# Mutating a nanobody against a bacterial T9SS C-terminal target domain-containing protein

Target sequence: MASVSPNPFNPTAMISYDLPEAADVKLTVYNVAGAEVAQLVNGRRDAGSHVVAFDGSHLASGVYLYKLQAGNLTFTEKMILLK

Starting nanobody, numbered sequentially along the chain: EVQLVESGGGLVQAGDSLRLSCTASGRTSSILAMAWFRQAPGKEREFVSVIITAIGYIDYADSVRGRFSISADSAKNTVYLQMNSLKPEDTAVYYCAVGIGTVFLVGDREENYDHWGQGTQVTVSS

Here is the predicted structure of the unmutated complex.
Amino acid sequence: MASVSPNPFNPTAMISYDLPEAADVKLTVYNVAGAEVAQLVNGRRDAGSHVVAFDGSHLASGVYLYKLQAGNLTFTEKMILLK
Amino acid sequence: EVQLVESGGGLVQAGDSLRLSCTASGRTSSILAMAWFRQAPGKEREFVSVIITAIGYIDYADSVRGRFSISADSAKNTVYLQMNSLKPEDTAVYYCAVGIGTVFLVGDREENYDHWGQGTQVTVSS
């Protein structure tokens, strides 16, 4: 469904995701305390493959979570910033 | 503000090569992606290529894949487009564009990019 490359990233990551059909997409990054630190995608996207680049240079090194919400589907996974 | 200046355009023969340059100045630290677009006479501006050096991402329009090559010198805030095996249908004004900020939604549309150069003319005669 989704992946991050590289992982760990320093300080820029590529997040790739595939949509089987057009959907409203919300892709959000959280710290381990559950606070939102970035919103990468919020809007309608067509079916197919999508890429977003994210520059984490303003964030501390550590573990982060990205959450992809697409229609009724939710995907959450870790990514590691290592500056 | 970011300013973009293209150079290297000109008149060449079919089969020739040409190298375009685009240099960014001003608040360049926020540039995440650099790209080329082109506009042929009577047509809409179309995507040519994009590079995001921080993650090693490069993409090309199908019409130029295998003939054109994008590269960047981040120290000089400069993106290049090497154009080989030029055809008359490559005749266009070529524009440099950049994506700014901490998030860039990769795409081939004008709306994906934040700042634009004034363009440089490339003319390929048969």
């Amino acid at each position: 469904m989704a992946s991050v490359s590289p992982n760990p990233f320093n300080p820029t990551a590529m997040i790739s995701y595939d949509l089987p059909e057009a959907a409203d997409v919300k892709l959000t990054v959280y710290n381990v305390a559950g606070a939102e630190v970035a919103q990468l995608v919020n809007g309608r996207r067509d079916a197919g493959s999508h890429v977003v680049a994210f520059d984490g240079s303003h964030l501390a090194s550590g573990v982060y979570l990205y959450k992809l919400q697409a229609g009724n589907l939710t995907f959450t996974e870790k990514m590691i910033l290592l500056k | 503000e970011v300013q973009l200046v293209e150079s290297g355009g000109g008149l060449v023969q079919a089969g020739d090569s040409l190298r375009l340059s685009c240099t960014a100045s001003g608040r360049t630290s926020s540039i995440l992606a650099m790209a080329w677009f082109r506009q042929a006479p009577g047509k809409e501006r179309e995507f040519v290529s994009v590079i995001i050096t921080a993650i090693g991402y490069i993409d090309y329009a199908d019409s130029v894949r295998g003939r054109f090559s994008i590269s960047a010198d981040s120290a000089k805030n400069t993106v290049y487009l090497q154009m080989n095996s030029l055809k008359p249908e490559d005749t266009a004004v070529y524009y440099c564009a950049v994506g700014i900020g901490t998030v860039f939604l990769v795409g081939d549309r004008e709306e994906n990019y934040d700042h634009w150069g004034q363009g440089t003319q490339v003319t390929v005669s048969s």

Every structure and effect described here is predicted by a model, and none has been measured.

## L32F/V103I/F104I/L105A

Computed binding drops steeply with L32F/V103I/F104I/L105A, so the starting nanobody remains the reference, the best design so far. Its CDR1 residue L32 rests against target A53. In CDR3, V103 and L105 touch target L40 and V52 respectively, while F104 forms a backbone hydrogen bond with target A53. The mutant cannot be placed reliably, and no single mutation can be blamed.

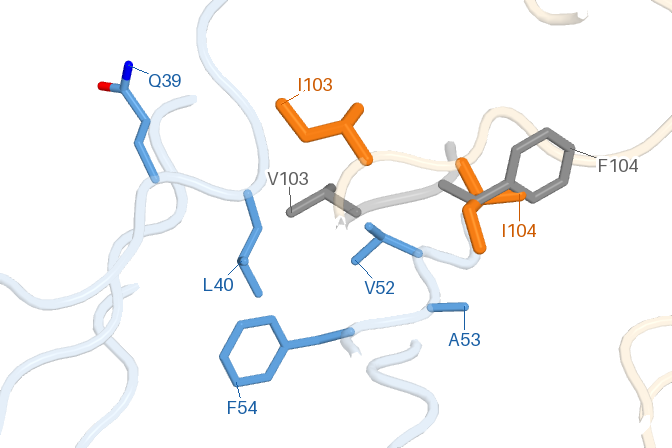
F104I and V103I overlaid on the reference pose, with old side chains gray, new ones orange and target residues, including L40, V52 and A53, blue. Each close-up shows one of several predicted models, with close polar atoms joined by dashes; a bond that most other predictions lack is treated as absent in the text.

## L32V/Y57W/F104Y/L105V

By the model, L32V/Y57W/F104Y/L105V is far less likely to bind. It shortens the leucines touching target A53 and V52, adds a hydroxyl to F104, and enlarges the CDR2 ring lying against target M14. With the mutant's placement uncertain, contacts cannot separate these effects.

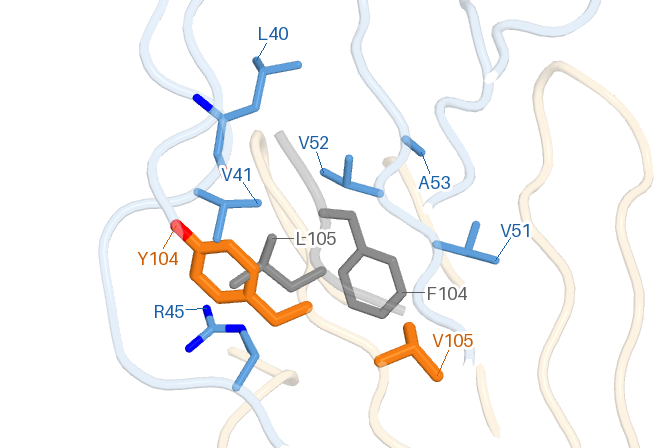
F104Y and L105V superimposed on the reference pose, near target V51, V52 and A53.

## I100T/V103T/L105N/D114A

I100T/V103T/L105N/D114A sends computed binding sharply down. In the reference, nanobody I100 and D114 make no lasting target contact, whereas V103 and L105 cover target L40 and V52. Polar replacements may suit that hydrophobic patch poorly, though there is no dependable mutant complex to confirm it.

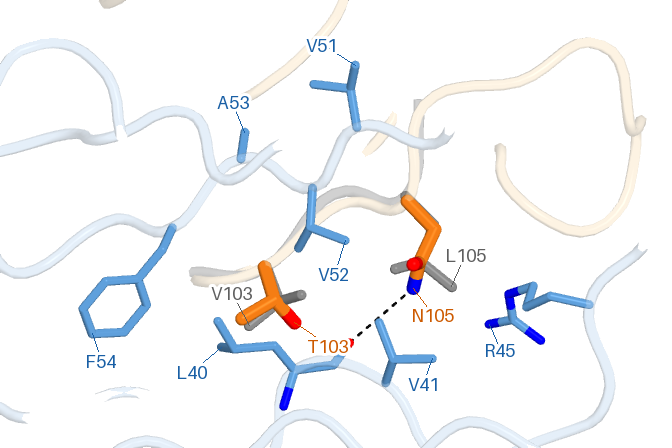
L105N and V103T beside target L40, R45 and V52.

## I55V

With I55V, computed binding goes up, and this mutant becomes the reference. The CDR2 valine touches target T12, A13 and M14, just as isoleucine does, so the contacts do not explain the gain. Valine keeps the branched shape with one carbon fewer and may simply fit more easily.

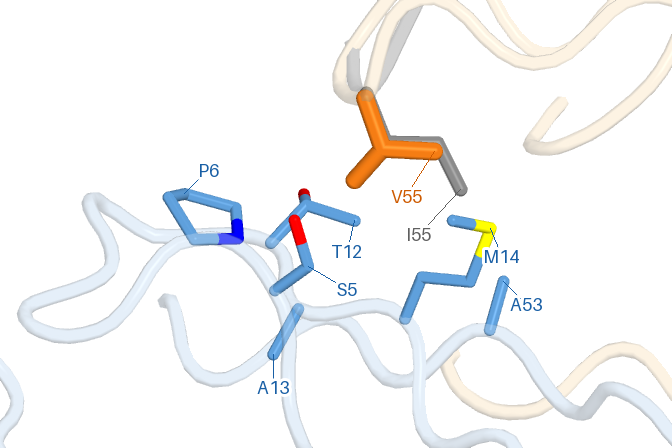
I55V with target T12, A13 and M14.

## V55L/T102D

V55L/T102D makes binding much less likely in the model, which finds no convincing arrangement. In the reference, nanobody T102 forms a backbone hydrogen bond with target D55, so an aspartate here could bring negative charges together. Leucine at nanobody position 55 might also crowd target T12, A13 and M14.

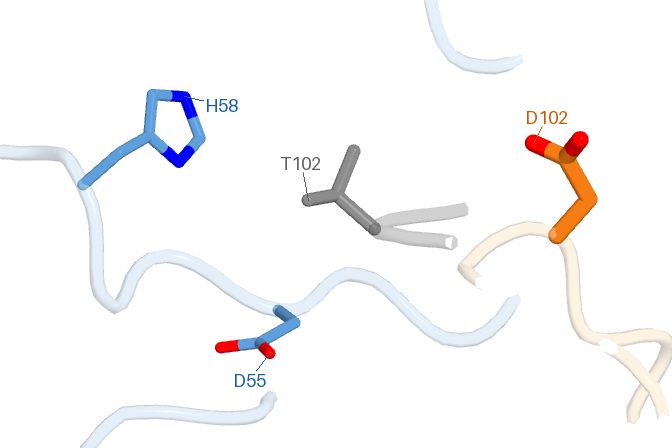
T102D laid over the reference pose, beside target D55 and H58.

## I52T/V106A

A large fall in computed binding follows I52T/V106A. The reference sets I52 of CDR2 against target A53, while V106 of CDR3 both touches target V51 and hydrogen-bonds to its backbone. Each mutation removes hydrophobic surface, which may be why the mutant has no clear position.

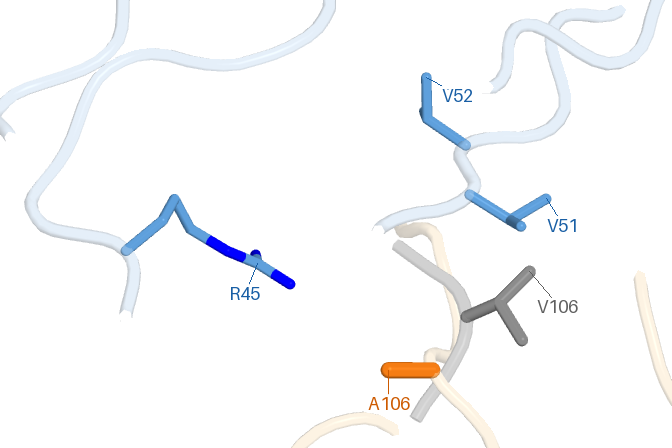
V106A overlaid on the reference pose, near target R45, V51 and V52.

## I52L/F104K

The model rates I52L/F104K far less likely to bind and cannot dock it with confidence. Leucine alters the branching next to target A53. Lysine could in principle keep the backbone bond from nanobody position 104 to A53, but losing the aromatic ring may unsettle the loop.

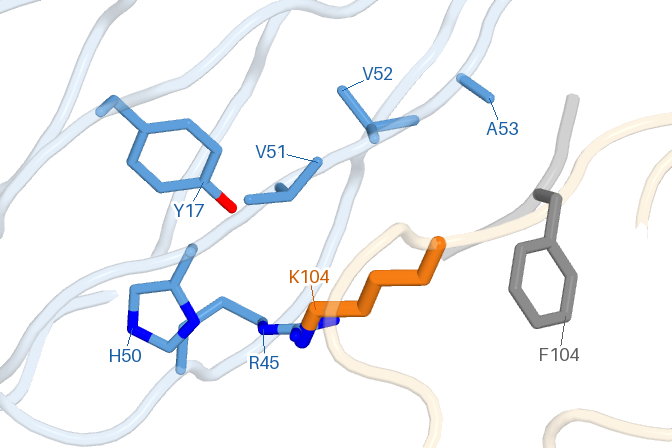
F104K superimposed on the reference pose, with target V51, V52 and A53.

## L32F/T102I

Computed binding goes down heavily for L32F/T102I, leaving no trustworthy complex. Phenylalanine may be too bulky where nanobody L32 meets target A53, and isoleucine removes a hydroxyl from the residue paired with target D55. Either could be responsible.

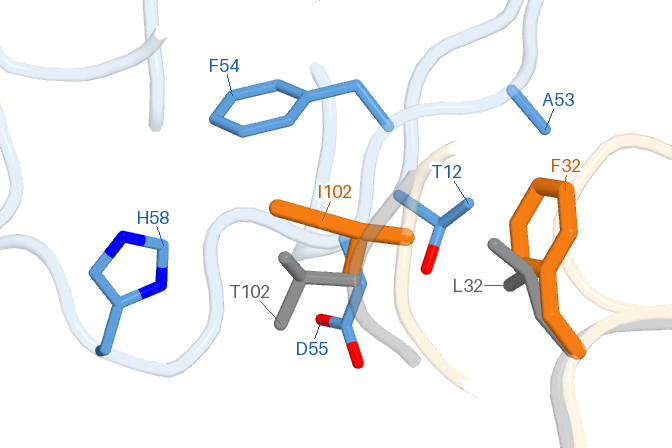
T102I and L32F laid over the reference pose, near target A53, D55 and H58.

## Y57F/V103N/L105A/V106G

Y57F/V103N/L105A/V106G is much less likely to bind, by the model, and its placement is unresolved. The nanobody ring beside target M14 loses its hydroxyl, and the side chains covering target L40, V52 and V51 turn polar, shrink or vanish. Stripping so much hydrophobic surface from CDR3 is a plausible cause.

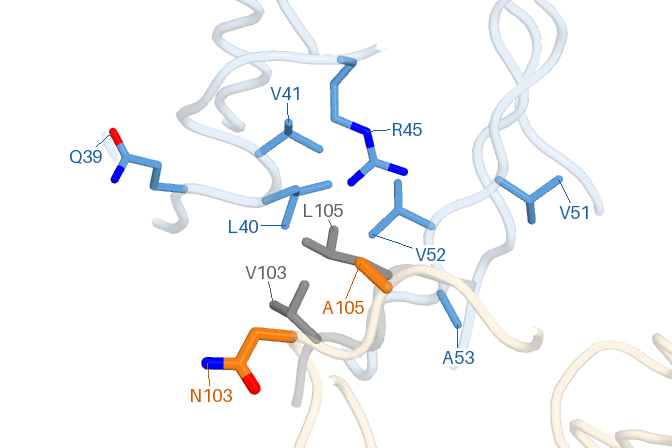
V103N and L105A overlaid on the reference pose, beside target L40 and V52.

## I52V

I52V leaves computed binding about level and is not carried forward. The shorter side chain touches target M14 in place of A53, and nanobody V55 loses contact with target A13. The interface seems able to absorb this small rearrangement.

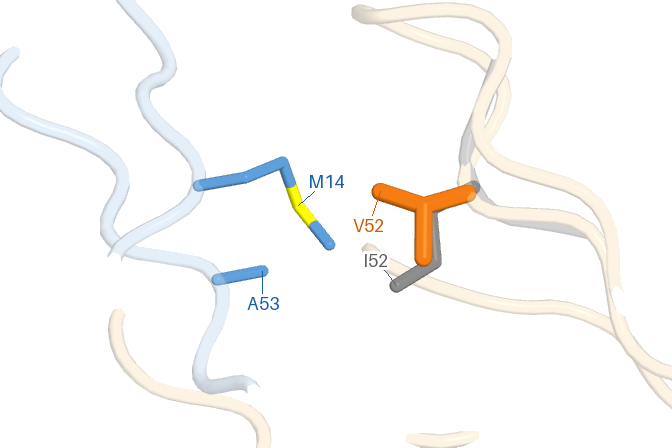
I52V with target M14 and A53.

## V103F

V103F lowers computed binding. The ring keeps valine's contact with target L40 and also reaches V52 and F54, while nanobody L32 shifts from target A53 to D55. The extra bulk may push the surrounding interface out of place: touching more of the target need not mean fitting it better.

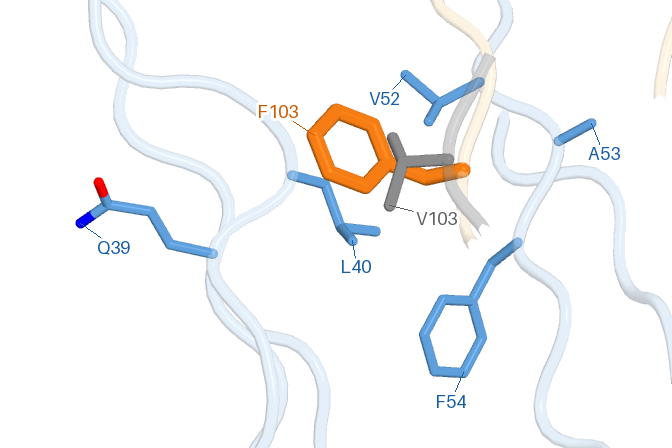
V103F among target L40, V52 and F54.

## I52Y/T102R/V103M/F104Y

For I52Y/T102R/V103M/F104Y, the modelled likelihood of binding plunges. All the replacements are larger than the nanobody residues that meet target A53, D55 and L40. Crowding could disrupt the backbone pairing, but the predicted complex is too uncertain to tell.

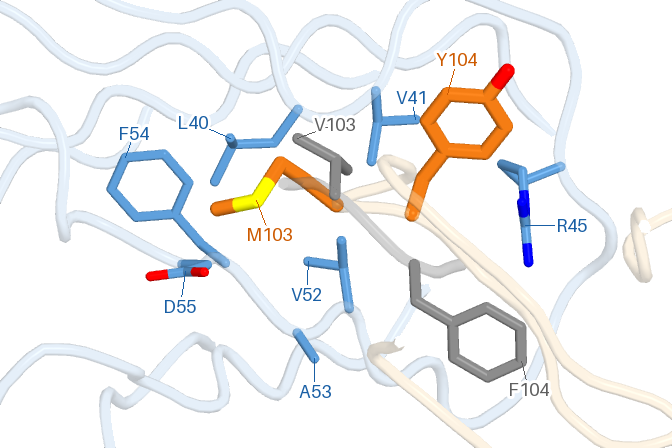
V103M and F104Y superimposed on the reference pose, near target L40, A53 and D55.

## L32I/I52V/L105E/V106P

L32I/I52V/L105E/V106P is more likely to bind, by the model, and becomes the reference. Nanobody E105 retains leucine's contact with target V52 and adds a salt bridge to target R45. P106 gives up the backbone bond to target V51, as fits proline's lack of an amide hydrogen, but lies against both V51 and M14.

Nanobody I32 still meets target A53, nanobody V52 moves from there to target M14, and T102 now nestles against target D55. The salt bridge and a stiffer loop are plausible benefits, although this mutant isolates neither.

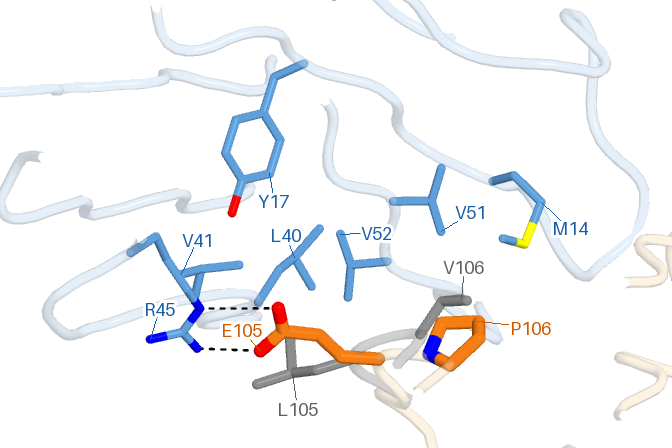
L105E and V106P with target M14, R45, V51 and V52.

## V103L/E105F

Computed binding falls a long way with V103L/E105F, and no reliable arrangement emerges. Phenylalanine cannot form the salt bridge to target R45, while leucine adds bulk beside target L40. Both may contribute.

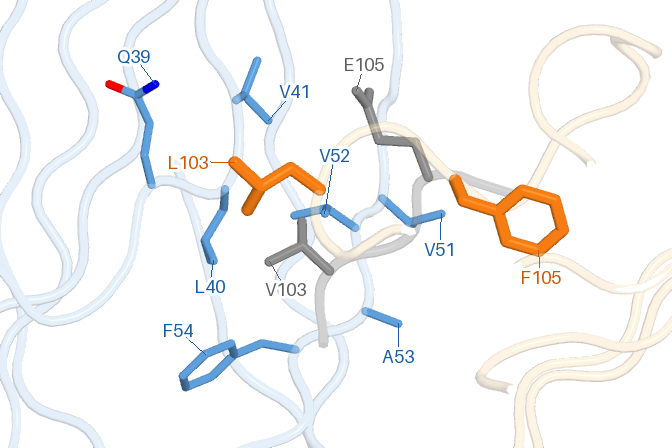
E105F and V103L laid over the reference pose, near target L40, V41 and V52.

## Y57N

Y57N makes the nanobody less likely to bind in the model. Tyrosine in the current reference spans target M14 and V51, but asparagine reaches only M14. Nanobody T102 also loses its close packing with target D55. A small polar side chain probably covers the M14 and V51 patch less well.

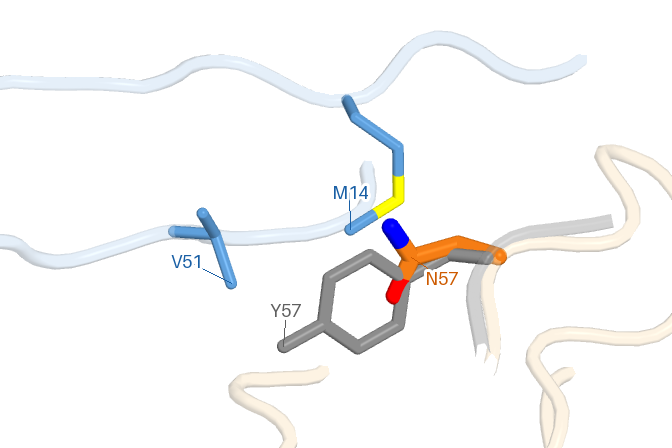
Y57N beside target M14 and V51.

## A33G/Y57W

A33G/Y57W raises computed binding, and both mutations enter the reference. Nanobody W57 spans target M14 and V51 as tyrosine does, while position 33 in CDR1 has no persistent target contact before or after. Nanobody V52 gains contact with target A53, and nanobody R109 comes near target R45, a potentially repulsive pairing. The broader ring may cover its patch better, or glycine may let the loops settle; their shares are unknown.

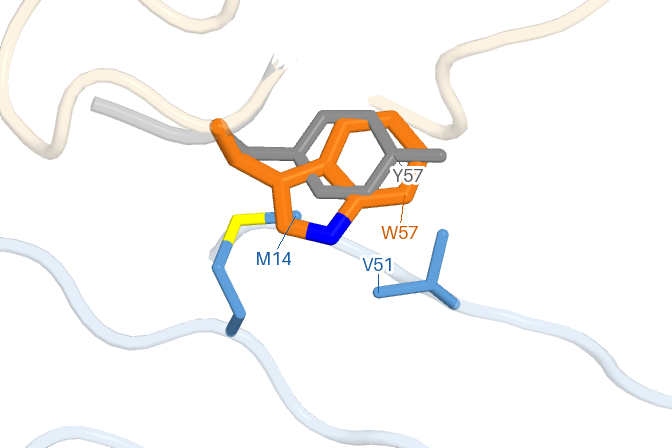
Y57W beside target M14 and V51.

## E105A

With E105A, computed binding goes down. Alanine loses the salt bridge to target R45 and only grazes target V51 and V52. This supports a role for the glutamate, whether through its charge, its reach or both.

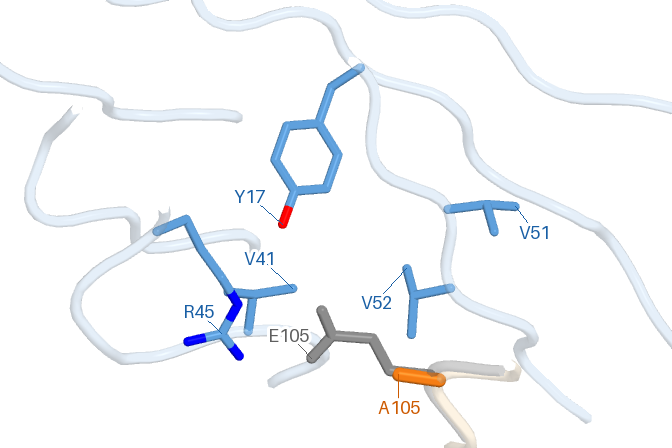
E105A with target R45, V51 and V52.

## I32V

The model finds I32V less likely to bind, so the reference stands. Isoleucine sits against target A53, whereas valine merely brushes A53 and D55. Nanobody V52 also loses target A53, although T102 gains target F54. Poorer coverage of A53 is a likely explanation.

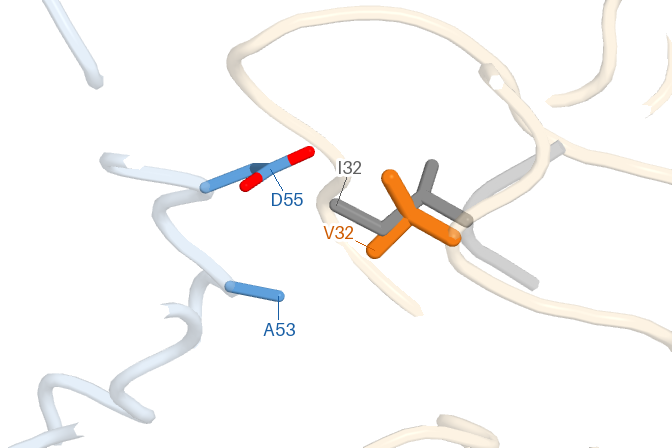
I32V near target A53 and D55.

## The resulting nanobody

The best design is the one obtained with A33G/Y57W. Altogether it carries L32I/A33G/I52V/I55V/Y57W/L105E/V106P. By the model, it is far more likely to bind than the starting nanobody, and its interface is predicted with confidence.

Final sequence: EVQLVESGGGLVQAGDSLRLSCTASGRTSSIIGMAWFRQAPGKEREFVSVIVTAVGWIDYADSVRGRFSISADSAKNTVYLQMNSLKPEDTAVYYCAVGIGTVFEPGDREENYDHWGQGTQVTVSS

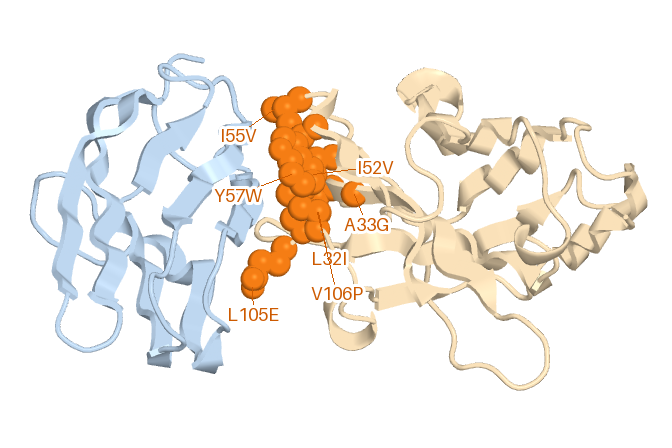
The whole final complex, with the target pale blue, the nanobody pale orange and side chains that differ from the start as orange spheres.

## What this target wants from a binder

The predictions favor a CDR3 that runs along a target strand, with the backbones of T102 and F104 bonded to target D55 and A53. They favor a compact valine at nanobody position 103 against target L40, and a glutamate at 105 that reaches target R45 while touching V52. Proline at 106 is accommodated against target V51.

Around that core, the model prefers hydrophobic side chains of well-matched size: isoleucine over valine at nanobody position 32 for target A53, valine over isoleucine at 55 for target T12 and M14, and a large aromatic ring at 57 for target M14 and V51. Nanobody position 52 accepts either valine or isoleucine.

Single mutations argue against phenylalanine at nanobody position 103, asparagine at 57 and alanine at 105. Replacing T102 or F104, or making 103 polar, also accompanies large losses in computed binding, but those changes appear only in combinations, so their individual costs remain uncertain.